User: This minibinder is designed against an SMI1/KNR4 family protein from the PVC group. How does it sit?

Target: MKNLIDNALDYWEASKLNCHPGDVPSDMLTGETEDDWSFWNAIESKVTTDEIHDLEKHLGVTFPPSYKELLQHRHFIELQIGEVSFFSHPSSGWRASITDAVFGGYPRALLIDKGYMPFANYSDWGLWCFGLNEPNQDGEFPIYQWDHECAEDFVRVANDLQTGLQEQWDNRHSGEE

Starting design: MSEREASIEFLKEKRYFVDRKLREFFGINPDGMTAEDLYDYLSDKVLKFILKHYLAMKPNNELAKEVLELVNQ

Modelled complex:
């Protein structure tokens, strides 16, 4: 998991996409600017296990260990792996960022009340969700793909987060060129 | 096509993506706005952010490439 995240963040930085025209937490600023855009560093995560437990309670869900590892590895404004774009995870405001992404765009009844916890955007049209009703022996969940044009349909696309992300990373260039 | 026309077409065709980025990174609620309303509301910086990140994911999209080129002029 950690190497995959670091590779994706390194690619983002090498492409000079690690810049933002809005607010960036002061401890994430590189000090470099371009046309009033601020460059940011993916610093070590400050998220504690207790903070994750508080967020789980607030959302009414249990995160898989792989997602907890992701949240505790690095802070980032943007993290993209293939067509998967994680919700923003800044050093300040990461809890609100996830909460707003889960509740702010679509009603709870479409997703969480049906047992699907969104954790990332997929492509330009959908979401990736944990299938919370199908835990495996390790506390991981299958990954479901949701299409905003087919709001009642959830398509199972991976057995767990690690497998889904590795496939996205391995195929990240197949839609380029 | 003019920069305005191309930008509005992109905002119409990729509205879901645009709406997600506006909420997520800028705290903007785009509900109830037309693409024309959005174009008039958004700064060039925000539009460029959305275009650059769209093209990072979809580098072969012809409309997004055209809009980014025109906005940079």

Expert: Helices 1 and 3 and the loop after helix 3 form the interface. The binder's Lys14, Tyr16, Phe17, Tyr54 and Met57 gather around the target's Asp124, while its Phe25, Phe26 and Phe49 cover a patch around the target's His20 and Pro21. All structures and binding changes here are computed predictions, not measurements.

User: What does M57K do?

Expert: Computed binding goes down sharply. Met57, on helix 3, packs against the target's Ser123 and Asp124. Lysine keeps the Ser123 contact and hydrogen-bonds to the target's Ser85 and Glu83 backbone, but leaves Asp124. Those bonds apparently cannot replace methionine's nonpolar packing, and the parent stays.

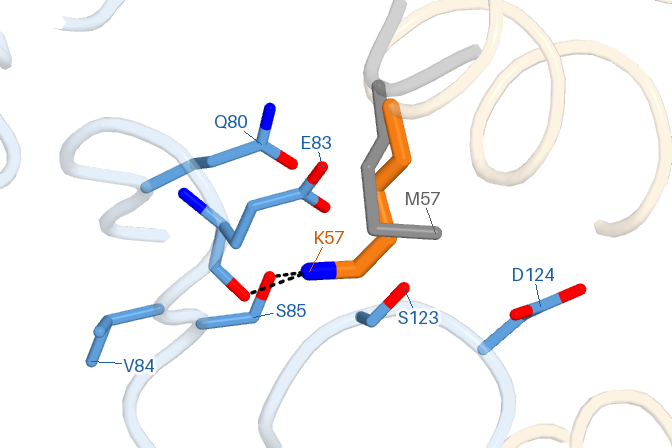
M57K, with the old side chain gray, the new one orange and target residues, including Glu83, Ser85, Ser123 and Asp124, blue. The close-ups each come from a single predicted structure, whose polar contacts are dashed; only those that persist from model to model count as bonds in the text.

User: And K14Q/Y16W?

Expert: The pair is predicted to be damaging and is dropped. On helix 1, Gln14 loses lysine's salt bridge to the target's Asp124. Trp16 reaches the target's Leu127 and Trp146 but also gives up Asp124. Loosening the hold on that aspartate may be the cost, though either edit could be responsible.

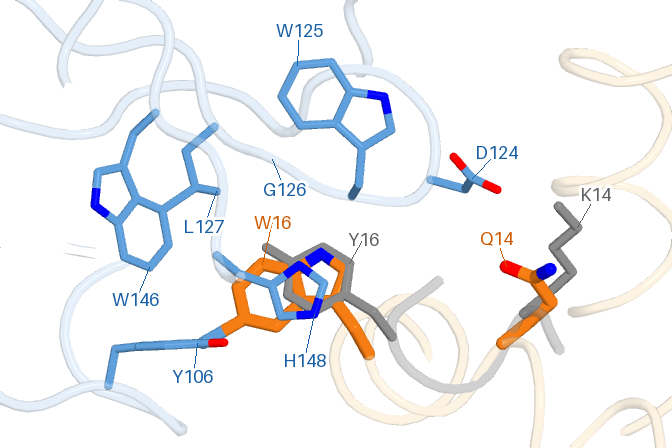
K14Q/Y16W near the target's Asp124, Trp125, Trp146 and His148.

User: How does K52M/M57S fare?

Expert: It is predicted to bind more weakly than the parent. On helix 3, Met52 packs on the target's Trp37, which lysine only grazed, but little Ser57 loses the target's Ser123 and Asp124. This fits a need for methionine's packing at 57, although the two effects cannot be separated.

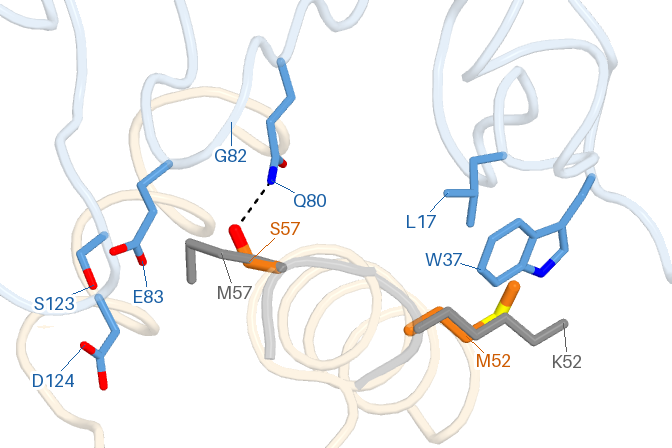
K52M/M57S with the target's Trp37, Gln80, Ser123 and Asp124.

User: What about H53R?

Expert: Computed binding goes up, and this design becomes the parent. His53, on helix 3, packs on the target's Trp12 and Glu78 and hydrogen-bonds to the latter. Arginine keeps that packing, forms a salt bridge with Glu78 and hydrogen-bonds to the backbone of the target's Leu17 and Cys19. Its length and positive, hydrogen-donating tip probably let it serve both the acid and the backbone.

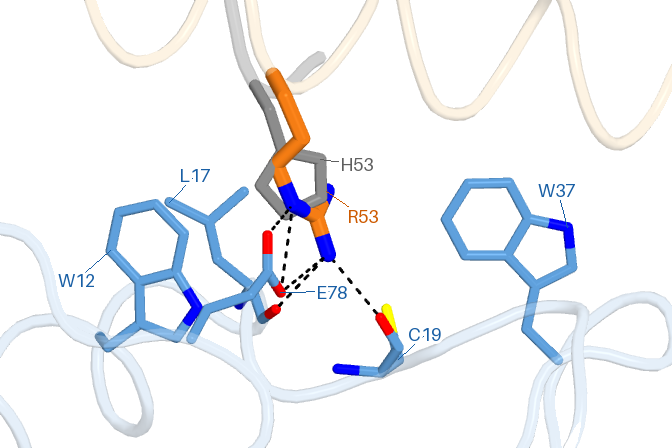
H53R beside the target's Trp12, Leu17, Cys19 and Glu78.

User: What happens with K45R/A56D?

Expert: Weaker binding is predicted, so neither helix 3 edit is kept. Arg45 adds backbone hydrogen bonds to the target's Pro21 and Asp36, which lysine simply rested against. Asp56 keeps alanine's contact with the target's Leu17 but loses Trp12. A charge beside those nonpolar residues could be the problem, though Arg45 may contribute.

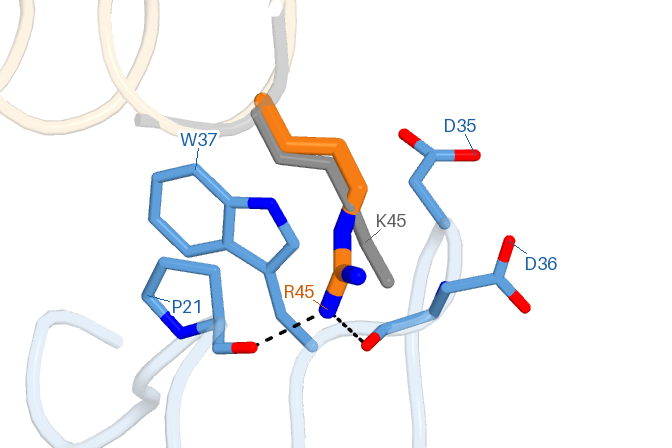
K45R near the target's Pro21, Asp36 and Trp37.

User: And F49L/K58Q?

Expert: Computed binding falls steeply, and the parent stands. Phe49, on helix 3, spans the target's His20, Pro21, Trp37 and Glu78; the smaller leucine reaches only Pro21 and Trp37. In the loop, Gln58 hydrogen-bonds to the target's Glu83 and Ser123 but lacks lysine's salt bridge to Glu83. Either loss might matter.

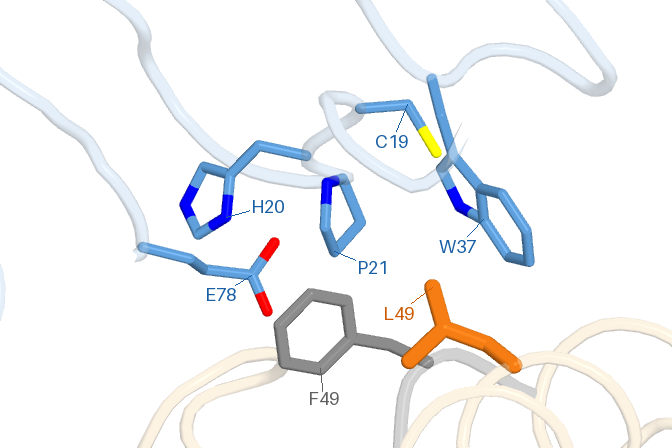
F49L with the target's His20, Pro21, Trp37 and Glu78.

User: What comes of Y16T/K45V?

Expert: This design is predicted to bind more weakly and is set aside. The binder's Tyr16 lies across the target's Tyr106, Asp124, Trp125, Gly126 and His148, whereas threonine reaches only His148. Val45 stays on the target's Pro21 and trades Asp36 for Trp37. Losing the broad aromatic face is a plausible cause, but it is not isolated.

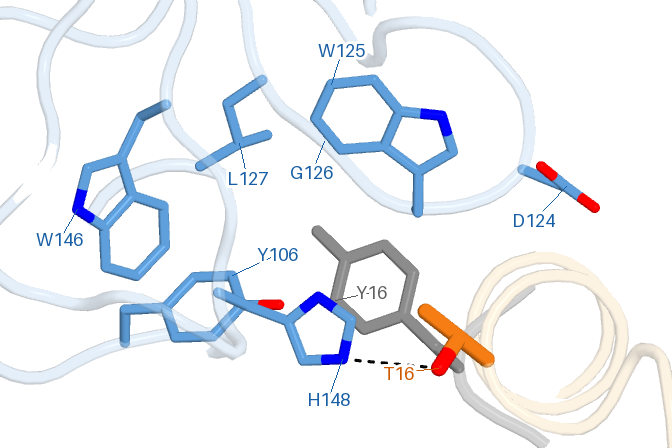
Y16T near the target's Tyr106, Trp125 and His148.

User: What does I8V do?

Expert: It is predicted to be tolerated, with no gain to carry forward. Neither isoleucine nor the slightly smaller valine makes steady target contact from this helix 1 position.

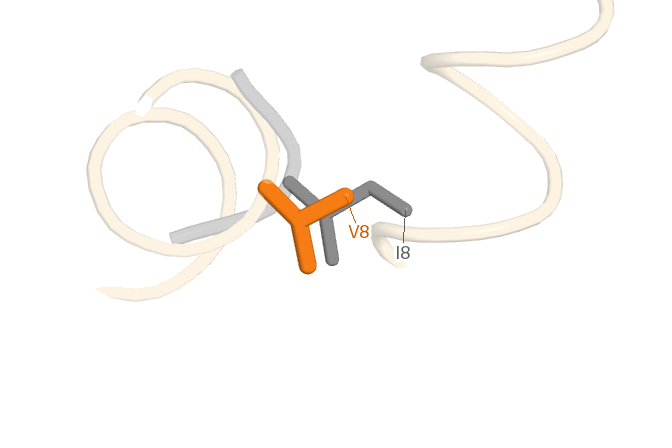
I8V, with no target residue close enough to draw.

User: And E66R?

Expert: Computed binding is about the same, so the parent stays. This charge reversal is on helix 4, where neither side chain steadily touches the target. The binder's Tyr16 slips off the target's Asp124 without evident cost.

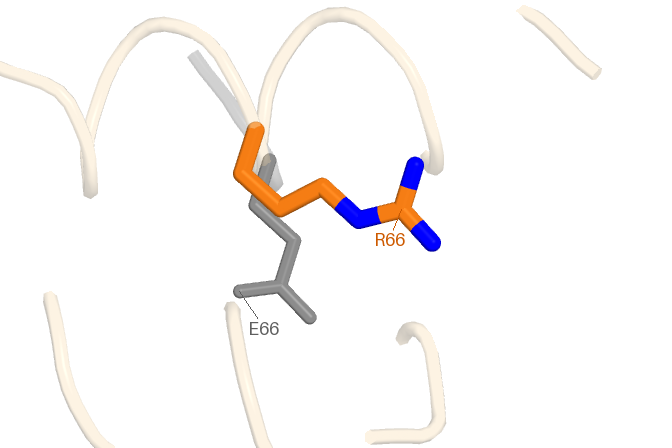
E66R, with no target residue near enough to show.

User: How does E24K/R53D fare?

Expert: It is predicted to be severely damaging and is discarded. On helix 1, Lys24 loses glutamate's hydrogen bonds to the target's Asn121 and Ser88 backbone. Asp53 gives up arginine's network and puts a negative charge near the target's Glu78. The binder shifts position as well. Repulsion probably contributes, but both edits remove bonds.

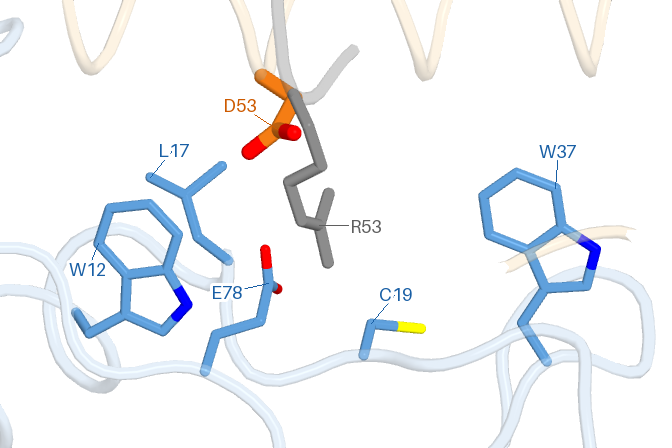
R53D beside the target's Trp12, Leu17, Cys19 and Glu78.

User: What about K21M/E66R?

Expert: Tighter binding is predicted, making this the new parent. Lys21, on helix 1, only brushes the target's Ser85, and neither Met21 nor Arg66 makes steady contact. Since E66R alone changed little, K21M probably matters, by itself or in combination. Elsewhere, the binder's Arg20 trades its hydrogen bond to the target's Asn121 for one to the Ser123 backbone, and its Phe26 moves from the target's His20 to Trp37. The contacts do not clearly explain the gain.

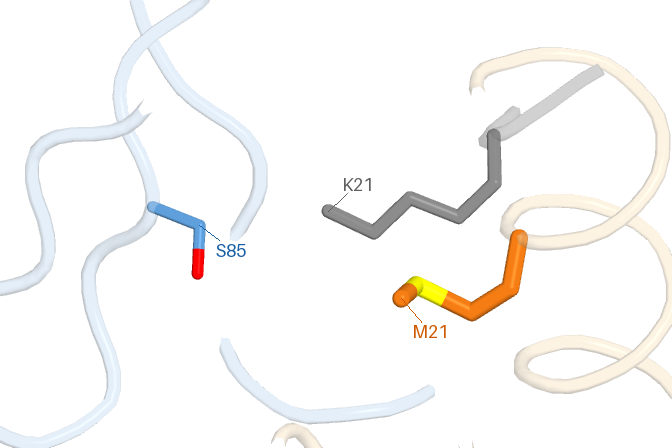
K21M near the target's Ser85.

User: And R20L/R53Q?

Expert: Computed binding drops a long way, and both edits are left behind. Leu20, on helix 1, still packs on the target's Asn121 but cannot hydrogen-bond to the Ser123 backbone. Gln53 touches the target's Glu78 without the salt bridge, and loses Trp12, Leu17 and Cys19. This fits a preference for arginine at 53, though the loss of Arg20 may share the blame.

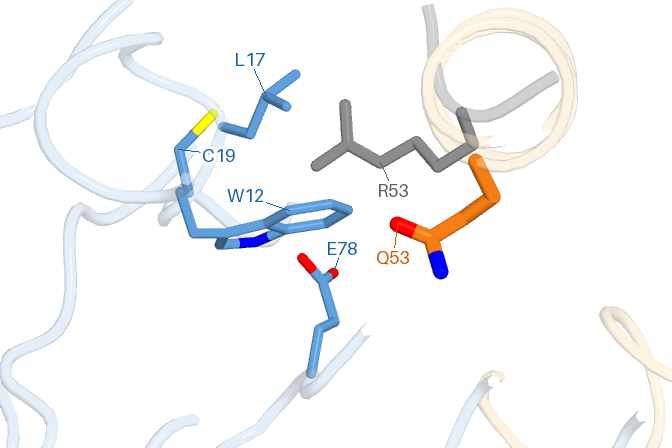
R53Q with the target's Trp12, Leu17, Cys19 and Glu78.

User: What does N60D do?

Expert: Predicted binding hardly moves, and the parent is retained. In the binder's loop, Asn60 hydrogen-bonds to the backbone of the target's His173 and Gly175. Aspartate loses those bonds and sits against the target's like-charged Glu176. The target's tail may be flexible enough to accommodate this.

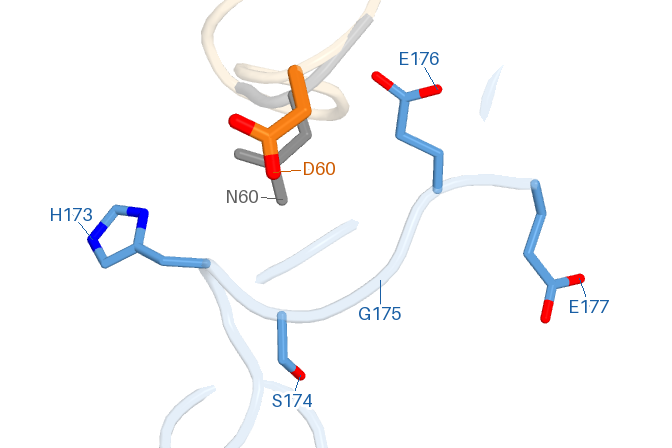
N60D by the target's His173, Gly175 and Glu176.

User: How about K58F/E62K?

Expert: The pair is predicted to be tolerated but is not adopted. Phe58 replaces lysine's salt bridge to the target's Glu83 and hydrogen bond to Ser123 with packing on Glu83 and Asp124. On helix 4, Lys62 loses a faint contact with the target's Glu177. The salt bridge thus looks replaceable, which points tentatively to F49L as the trouble in F49L/K58Q.

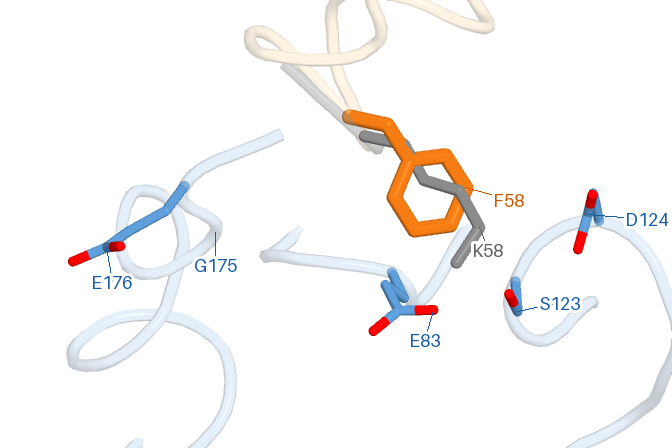
K58F near the target's Glu83, Ser123 and Asp124.

User: And Y16F?

Expert: Computed binding is essentially unchanged, and tyrosine stays. Both rings pack on the target's Trp125 and His148, so the hydroxyl seems dispensable in this parent.

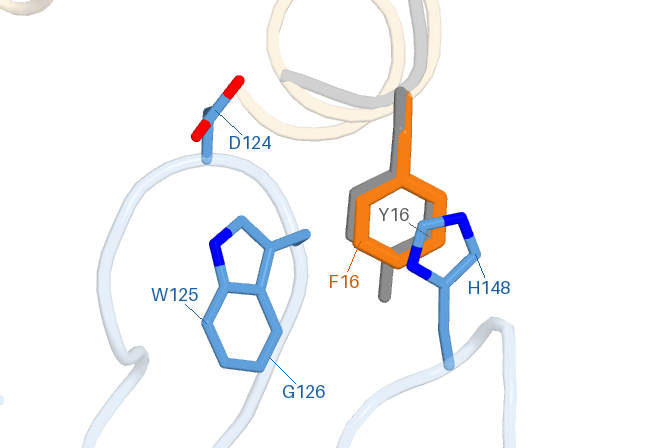
Y16F beside the target's Trp125 and His148.

User: Which design is best overall?

Expert: The one carrying K21M/H53R/E66R. It is predicted to bind far more tightly than the starting design, with a confidently modelled interface.

Final design: MSEREASIEFLKEKRYFVDRMLREFFGINPDGMTAEDLYDYLSDKVLKFILKRYLAMKPNNELAKRVLELVNQ

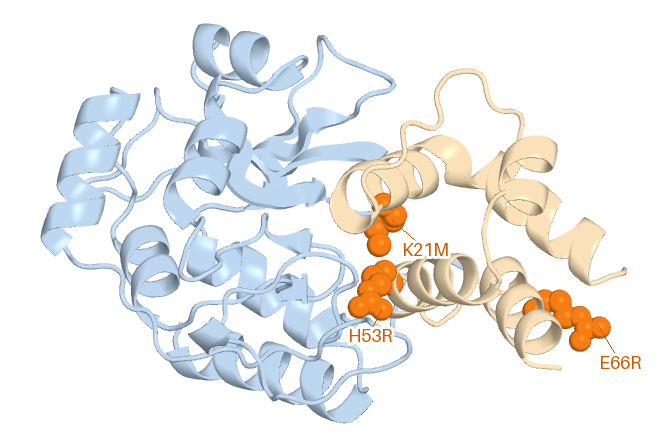
The final complex, with the target pale blue, the binder pale orange and side chains that differ from the start as orange spheres.

User: What does this target want from a binder?

Expert: The predictions most clearly favor arginine at binder position 53, pairing with the target's Glu78 and bonding to the Leu17 and Cys19 backbone, and methionine at 57, packed on the target's Ser123 and Asp124. They also favor methionine over lysine at 21, apparently indirectly.

With less certainty, since the evidence comes mostly from paired edits, they favor tyrosine or phenylalanine at 16 against the target's Trp125 and His148, phenylalanine at 49 against its Pro21 and Trp37, small nonpolar alanine at 56 against its Trp12, and arginine at 20 for its Ser123 backbone. The binder's Phe17, Phe25, Phe26 and Tyr54 add aromatic packing, though none was varied. Positions 8, 58, 60, 62 and 66 tolerate some change.

The predictions argue against lysine at 57 and, more tentatively, against acids at 53 or 56 and smaller side chains at 16, 49 or 57. Extra hydrogen bonds that come at the expense of packing are not favored here.